The target is an SseB protein N-terminal domain-containing protein from Enterococcus.

Target sequence: MRARDLLTALTTTTQQEYQGIYLSRKETLVPFTTIAQDASGNLILFFEPNRPPLSIKELYTSLMLHKNLPLLYWDGEERQKVYGFREEDQQIIL

Starting nanobody (VHH), numbered sequentially along the chain: EVQLVESGGGLVQAGGSLRLSCAASGFISRAVVSTWYRQAPGKEREWVAAILRNGVELYADSVKGRFTISRDNSKNTVYLQMNSLKPEDTAVYYCNVDYELAPGVHRDYWGQGTQVTVSS

Predicted structure:
């Protein structure tokens, strides 16, 4: 998916403002901490347990500014495709 | 085809205020994001403020606390209230609206721009 596709999904018709975005790993939620472009022009989401989380507004800003870039996440070993998300208690979980 | 028309620019003294309007011919409530940009002479165009479909407001650091973006869906209009204006805010201000026309199909629309000049 592209960054604009996630932005569209996150802003479509839900009345609830999200508080954060997380990666589910072995029943543990790891917070979103960094977003960066790689050398191939992909937008990469990073999740790290021991760093301050970035806000949902920082995610929205990056998605808006890089709308046309392919969107991936780093799972700790490899780049992975973003296929979708689920909502739990005002949190977005990949 | 969506058309966007900016208005409300002008000449104002430093410390003054202006309110910009971006009137859309399409339903602004259906836009994924509506964004104000600006471009000063000899500089790259930069984003200023955005409002998302779900109402979240985003601001560039240079304007936080001074500018406010808003939307009136009944008038199909996006506004930028600019307070405490500085000479550095002098630029042409552009409205940009991103619509999702179909799943995965987006179209960006741009207005012609409105000049804001802030004198010292």
């Amino acid at each position: 998916m592209r960054a604009r596709d996630l932005l569209t999904a996150l802003t479509t018709t839900t009345q609830q403002e999200y508080q954060g975005i997380y990666l589910s790993r072995k029943e543990t939620l790891v917070p979103f901490t960094t977003i960066a472009q790689d050398a191939s022009g992909n937008l990469i989401l990073f999740f790290e347990p021991n760093r301050p989380p970035l806000s949902i507004k920082e995610l929205y800003t990056s998605l808006m500014l890089h709308k046309n870039l392919p969107l991936l996440y780093w799972d700790g070993e490899e780049r992975q495709k973003v296929y979708g998300f689920r909502e739990e208690d005002q949190q977005i979980i990949l | 085809e969506v058309q966007l028309v900016e208005s409300g620019g002008g000449l104002v003294q430093a410390g003054g205020s202006l309110r910009l309007s971006c009137a859309a011919s399409g339903f602004i409530s259906r836009a994924v994001v509506s964004t104000w940009y600006r471009q000063a002479p000899g500089k790259e165009r930069e984003w200023v403020a955005a409002i998302l479909r779900n109402g979240v407001e985003l601001y560039a650091d240079s304007v936080k606390g001074r500018f406010t973006i808003s939307r009136d869906n009944s008038k199909n209009t996006v506004y930028l209230q600019m307070n405490s204006l500085k000479p550095e805010d002098t630029a042409v201000y552009y409205c940009n609206v991103d619509y999702e026309l179909a799943p995965g199909v987006h179209r960006d629309y741009w207005g012609q721009g409105t000049q804001v000049t802030v004198s010292s």

Binding has not been measured, and all structures and effects described here are computational predictions.

In the first round, L52F is predicted to make the nanobody bind the target worse. L52, in CDR2, lies against target L7, T11 and Y60, spanning two helical segments. Phenylalanine keeps these contacts and reaches target M64, while binder N54 gains a hydrogen bond to target Y60. However, binder V33 loses its own contact with that methionine. The larger, rigid ring may therefore add contacts at the expense of the fit around it, and the starting design remains the parent sequence.

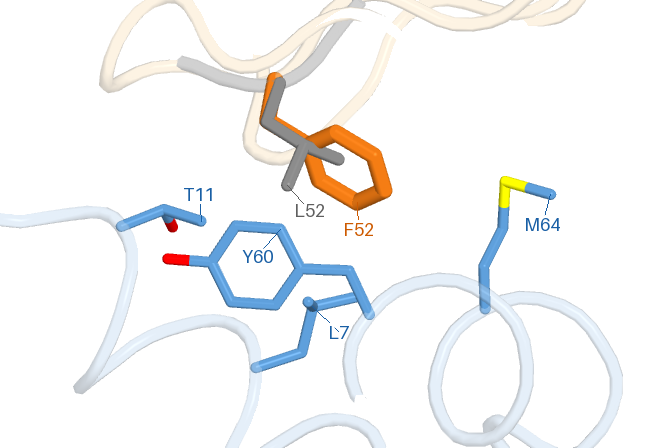
L52F with target L7, T11, Y60 and M64, showing the old side chain in gray, the new one in orange and the target's residues in blue. Throughout, dashed lines are the polar contacts of just the one model drawn; a bond that most other predictions lack is treated as absent in the text.

The second round tests V56I, also in CDR2, which is predicted to be affinity-neutral. Valine rests on target K57 and Y60, and isoleucine, longer by one carbon, preserves this arrangement while extending to target E17. A small aliphatic addition beside a charged residue probably buries little useful surface. The parent sequence keeps its valine.

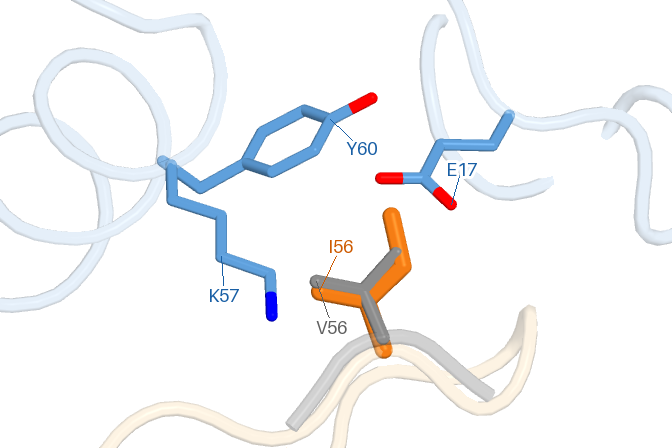
V56I with target E17, K57 and Y60.

In comparison to the parent sequence, the binder carrying V32F in round three shows no appreciable change in predicted affinity. This CDR1 position covers target L7 and T8 with either side chain, so the ring is accommodated without finding a new partner. Elsewhere, the hydrogen bond from binder R53 to target T12 and the salt bridge from binder D108 to target R4 disappear, suggesting that neither is essential. The substitution is not retained.

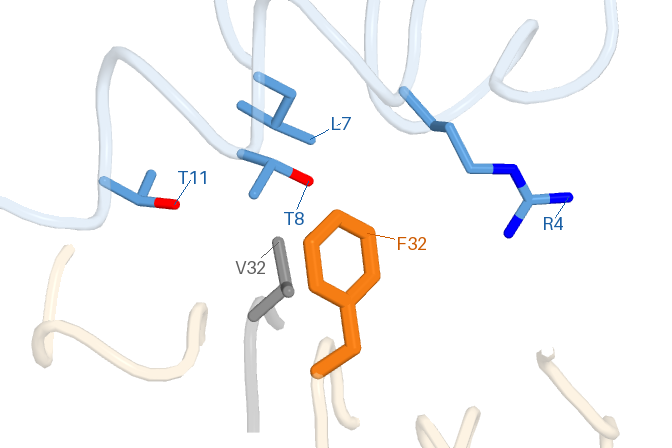
V32F with target R4, L7, T8 and T11.

In round four, H106Y is predicted to make the nanobody bind the target better. The CDR3 histidine sits against R4 and T8, on the helix near the target's N-terminus. Tyrosine maintains that packing and adds hydrogen bonds to target D5 and T8. The backbone of binder G104 also forms a hydrogen bond with target R2, although binder D108 gives up its salt bridge to target R4. Tyrosine plausibly suits this polar stretch of helix because it combines a flat packing surface with a hydroxyl that reaches farther than the histidine nitrogens. The H106Y variant becomes the parent sequence.

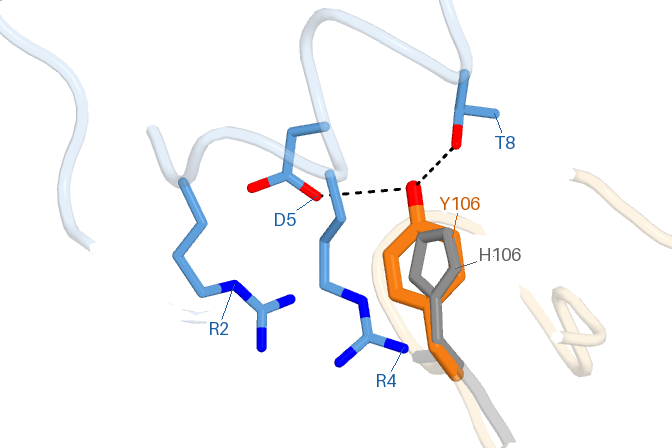
H106Y with target R2, R4, D5 and T8.

Round five introduces R53K in CDR2, a substitution computed to be affinity-neutral. Arginine forms a hydrogen bond with target T12, whereas lysine, which retains the positive charge but lacks the guanidinium group, only grazes target T11 and T12. As in round three, losing this bond has little apparent cost, perhaps because water can readily take its place. The parent sequence is unchanged.

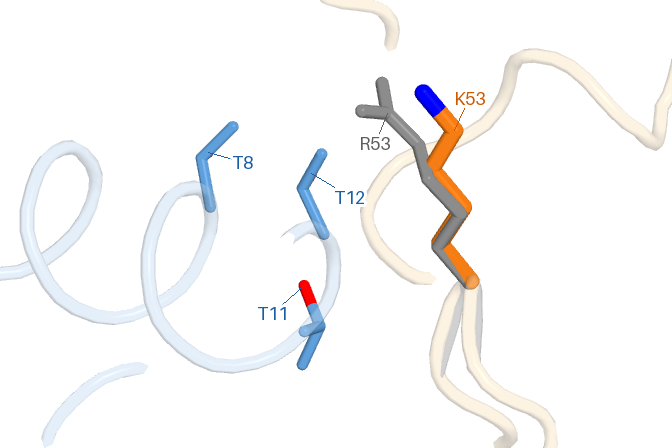
R53K with target T8, T11 and T12.

Relative to the parent sequence, the binder carrying D98W in round six shows a large loss of predicted affinity. D98, in CDR3, forms salt bridges with target R4 and K67. Tryptophan lies against the same residues but cannot complement their positive charges, and the nanobody shifts on the target. The salt bridge from binder D108 to target K67 is lost as well, along with the bond from binder G104 to target R2 and the contact of binder L58 with target T61. A compact acidic residue seems to anchor the loop here, although this substitution cannot separate the loss of charge from the gain in bulk. D98 is kept.

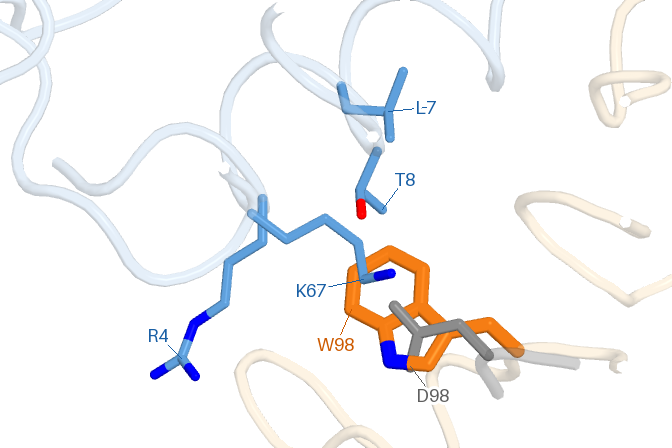
D98W with target R4, L7, T8 and K67.

In round seven, L58V is expected to weaken binding to the target. The CDR2 leucine lies along a target helix, touching K57, Y60 and T61. Valine keeps target K57 and picks up M64 but no longer meets Y60 or T61, and binder V33 again parts from target M64. The shorter side chain, branched next to the backbone, probably covers this helical face less well. Leucine stays in the parent sequence.

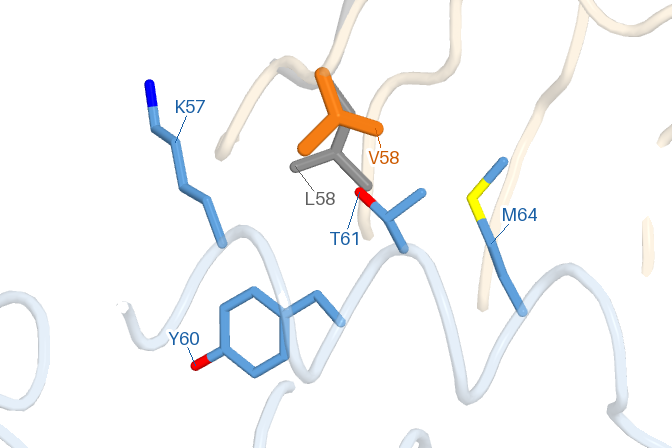
L58V with target K57, Y60, T61 and M64.

The substitution in round eight, D108Y, is predicted to be strongly affinity-reducing. In the parent sequence, this CDR3 aspartate pairs with K67 in a target loop. Tyrosine abolishes the salt bridge and offers only a glancing contact with target R4 in return. Together with D98W, the result suggests that the basic patch formed by target R4 and K67 needs opposing negative charge, for which an aromatic surface is a poor replacement. The substitution is discarded.

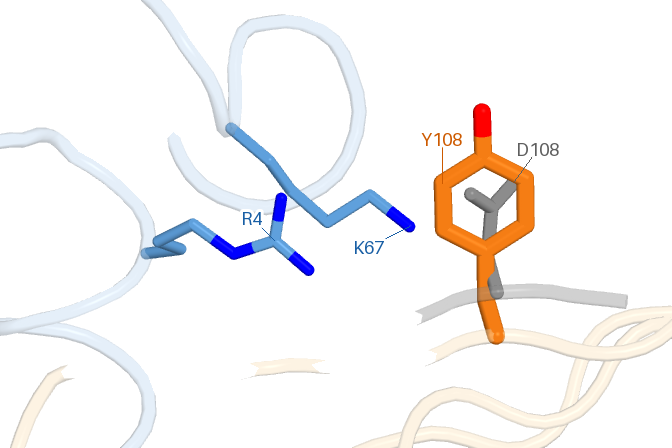
D108Y with target R4 and K67.

Compared with the parent sequence, the binder carrying E100T in round nine has about the same modelled affinity. Both glutamate and threonine make only marginal contact with target T8. The bond from binder R53 to target T12 and the contact of binder L58 with target T61 lapse without evident penalty. Unlike D98 and D108, this acidic CDR3 residue has no salt bridge to the target, which may be why its charge is dispensable. The parent sequence keeps E100.

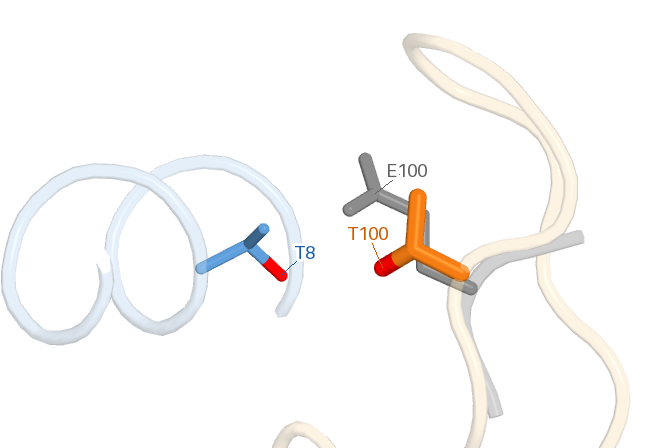
E100T with target T8.

In round ten, E57D is predicted to leave binding essentially as it was. Binder E57, in CDR2, forms a hydrogen bond through its backbone with target K57. Aspartate preserves that bond and adds a salt bridge to the same lysine, while binder L58 loses contact with target T61. An ion pair with a flexible lysine may yield little once the cost of displacing water is paid, so a new salt bridge need not be an improvement. The substitution is not carried forward.

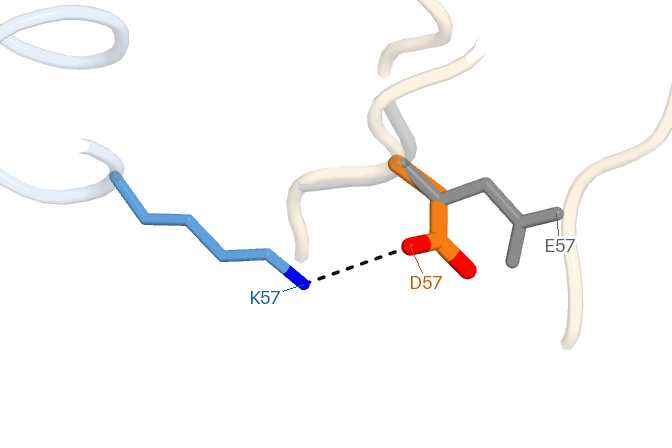
E57D with target K57.

Round eleven returns to binder position 52 with L52Y, which is computed to be strongly affinity-reducing. Leucine in the current parent sequence contacts target T11 and Y60, and tyrosine adds target L7. Nearby, however, binder V56 loses its packing against target K57, and binder E57 loses its backbone hydrogen bond to that residue. As with phenylalanine, an aromatic ring appears to disturb its neighbors. The hydroxyl, which finds no hydrogen-bonding partner on the target, may account for the greater penalty. L52 is retained.

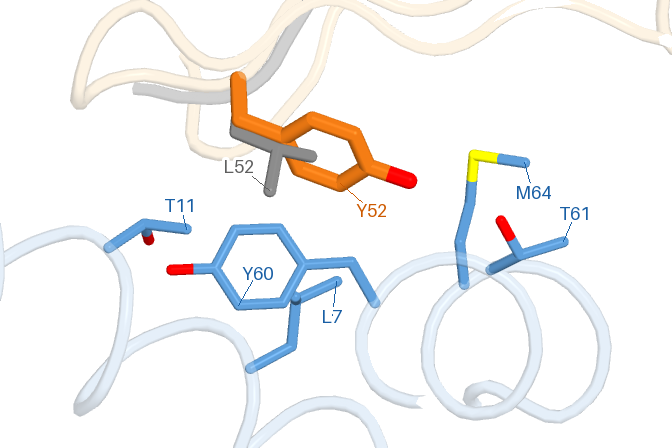
L52Y with target L7, T11, Y60, T61 and M64.

In comparison to the parent sequence, the binder carrying N54I in round twelve shows no clear change in predicted affinity. Asparagine and isoleucine both rest on target T11, and the other contacts are undisturbed. This CDR2 position thus seems to supply modest surface contact that either a polar or a nonpolar side chain of similar size can provide. The parent sequence stays the same.

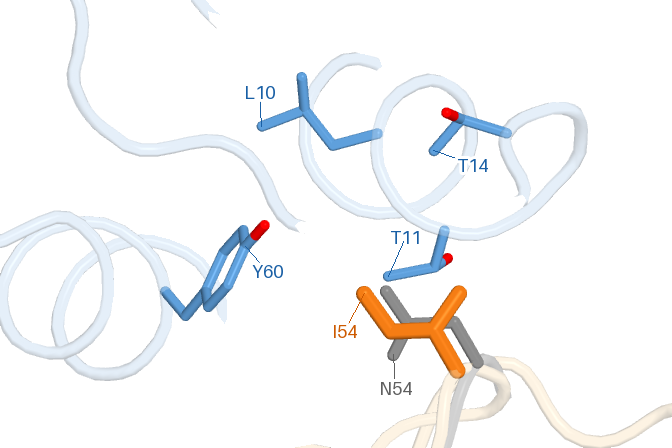
N54I with target L10, T11, T14 and Y60.

In round thirteen, Y106P is predicted to make the nanobody bind the target worse. Proline still touches target R4 but loses the tyrosine's packing on T8 and its hydrogen bonds to D5 and T8. Hydrogen bonds also disappear between binder G104 and target R2, binder R53 and target T12, and binder E57 and target K57. Proline has neither the reach nor the polar group of tyrosine, and its constrained backbone may additionally alter CDR3. Y106 is kept.

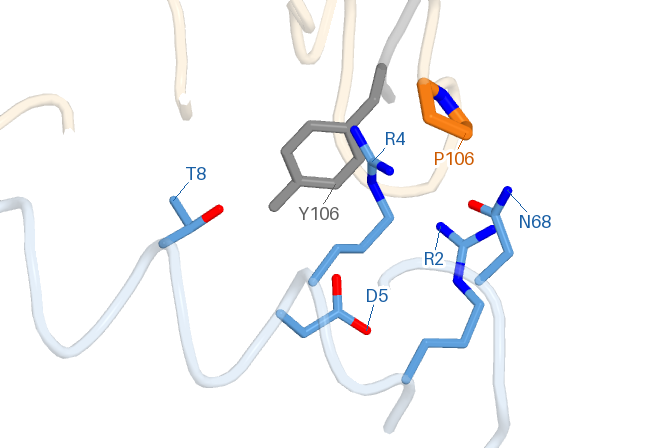
Y106P with target R2, R4, D5, T8 and N68.

Round fourteen examines D108E, which is predicted to be affinity-neutral. The longer glutamate maintains the salt bridge with target K67, and only the bond from binder R53 to target T12 is lost. Set beside D108Y, this result implies that negative charge matters more at this position than exact side-chain length. The parent sequence retains aspartate.

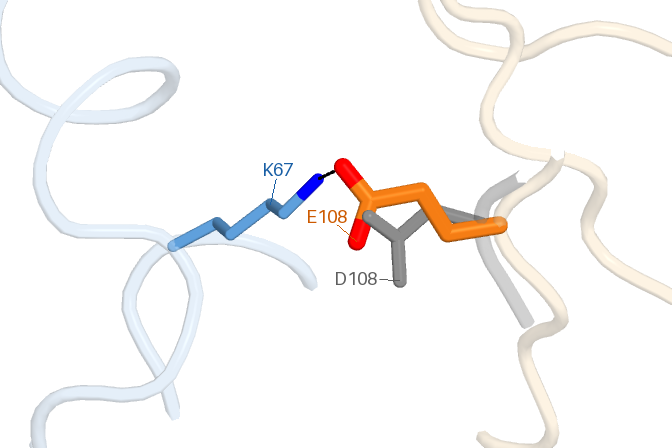
D108E with target K67.

Relative to the parent sequence, the binder carrying A102S in round fifteen shows a gain in predicted affinity. Neither alanine nor serine at this CDR3 position makes persistent contact with the target, so the contacts do not explain the gain. An effect of the hydroxyl on loop conformation is possible but speculative. A102S joins H106Y in the new parent sequence.

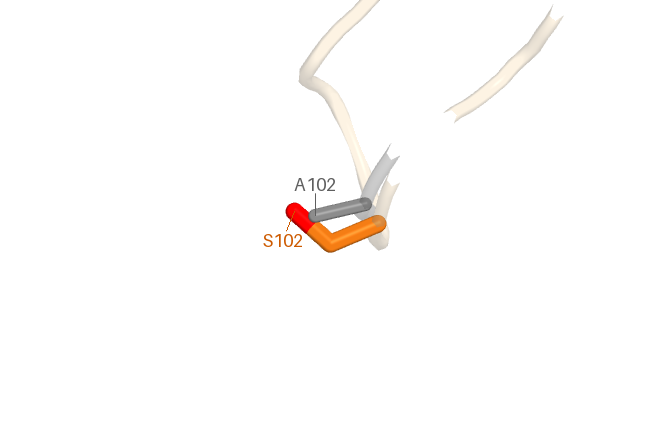
A102S, with no target residue close enough to be drawn.

In round sixteen, Y106M is expected to weaken binding to the target. Methionine keeps the contact with target R4 but gives up the packing on T8 and the hydrogen bonds to D5 and T8. Binder G104 again loses its bond to target R2, and a new hydrogen bond from binder R53 to the backbone of target T8 does not compensate. Because methionine lacks proline's backbone restriction, the shared outcome points to the missing tyrosine side chain as the likely cause. The substitution is not adopted.

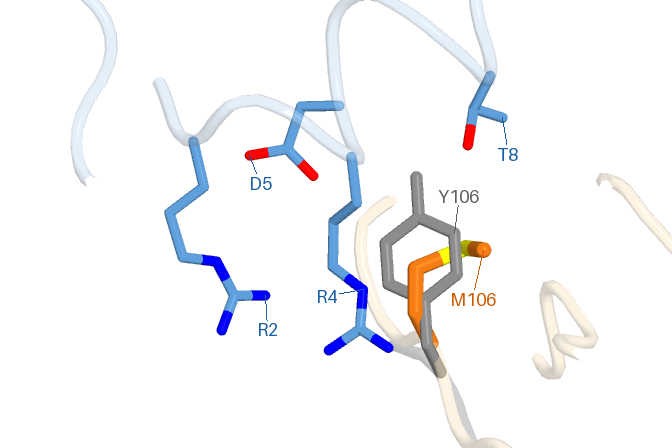
Y106M with target R2, R4, D5 and T8.

Round seventeen places L52F in the parent sequence that now carries H106Y and A102S, where it is predicted to be affinity-reducing. Phenylalanine extends the leucine's contacts with target T11 and Y60 to include L7 and M64, and binder N54 again bonds to target Y60. Binder V33 once more loses target M64, and this time the backbone bond from binder E57 to target K57 also breaks. The recurrence in a second background supports a poor local fit for the ring, and leucine remains.

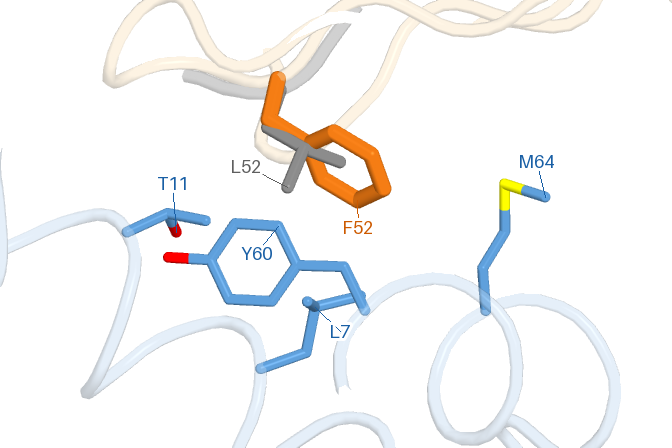
L52F with target L7, T11, Y60 and M64.

Compared with the parent sequence, the binder carrying Y106W in round eighteen shows a loss of predicted affinity. Tryptophan lies against target R4 and D5 and retains a hydrogen bond to T8, but the hydrogen bond to D5 and the packing on T8 are gone. So is the bond from binder G104 to target R2, as with proline and methionine. An aromatic ring with a hydrogen-bond donor is evidently insufficient, and the particular geometry of tyrosine seems to matter. Y106 is retained.

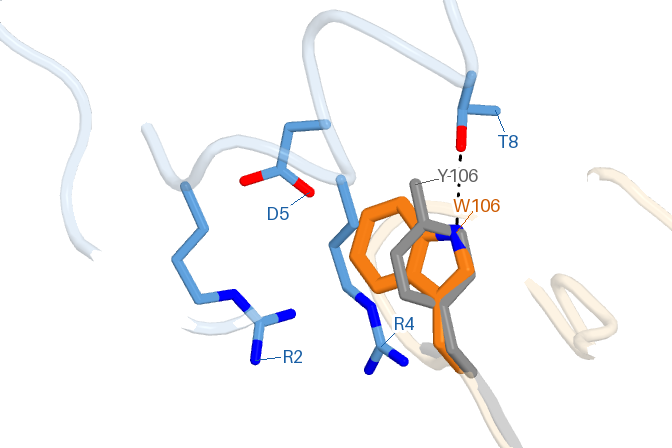
Y106W with target R2, R4, D5 and T8.

The best design overall carries H106Y and A102S. It is predicted to bind far better than the starting nanobody, and its interface is modelled with confidence.

Final sequence: EVQLVESGGGLVQAGGSLRLSCAASGFISRAVVSTWYRQAPGKEREWVAAILRNGVELYADSVKGRFTISRDNSKNTVYLQMNSLKPEDTAVYYCNVDYELSPGVYRDYWGQGTQVTVSS

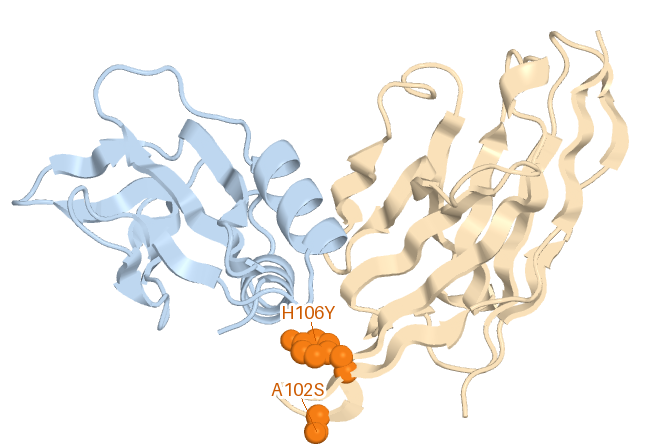
The whole final complex, with the target in pale blue, the binder in pale orange and the side chains that differ from the start as orange spheres.

The predictions favor a binder that meets the target's basic R4 and K67 with acidic side chains: aspartate at position 98, and aspartate or glutamate at 108. They favor tyrosine at 106, which packs against target R4 and T8, bonds to D5 and T8, and is accompanied by a backbone bond from binder G104 to target R2. Serine is preferred to alanine at binder position 102, for reasons that remain unclear.

On the helices bearing target T11 and Y60, the models favor leucine at binder positions 52 and 58, with valine or isoleucine at 56. Binder V33, A50 and framework W47 cover target M64, with W47 also reaching T61 and L65, although these positions were not varied. Binder positions 32, 53, 54, 57 and 100 tolerate the alternatives tried without predicted benefit. The changes to avoid, according to the predictions, are aromatic rings at 52, aromatic replacements for the acids at 98 and 108, shortening L58 to valine, and exchanging Y106 for proline, methionine or tryptophan.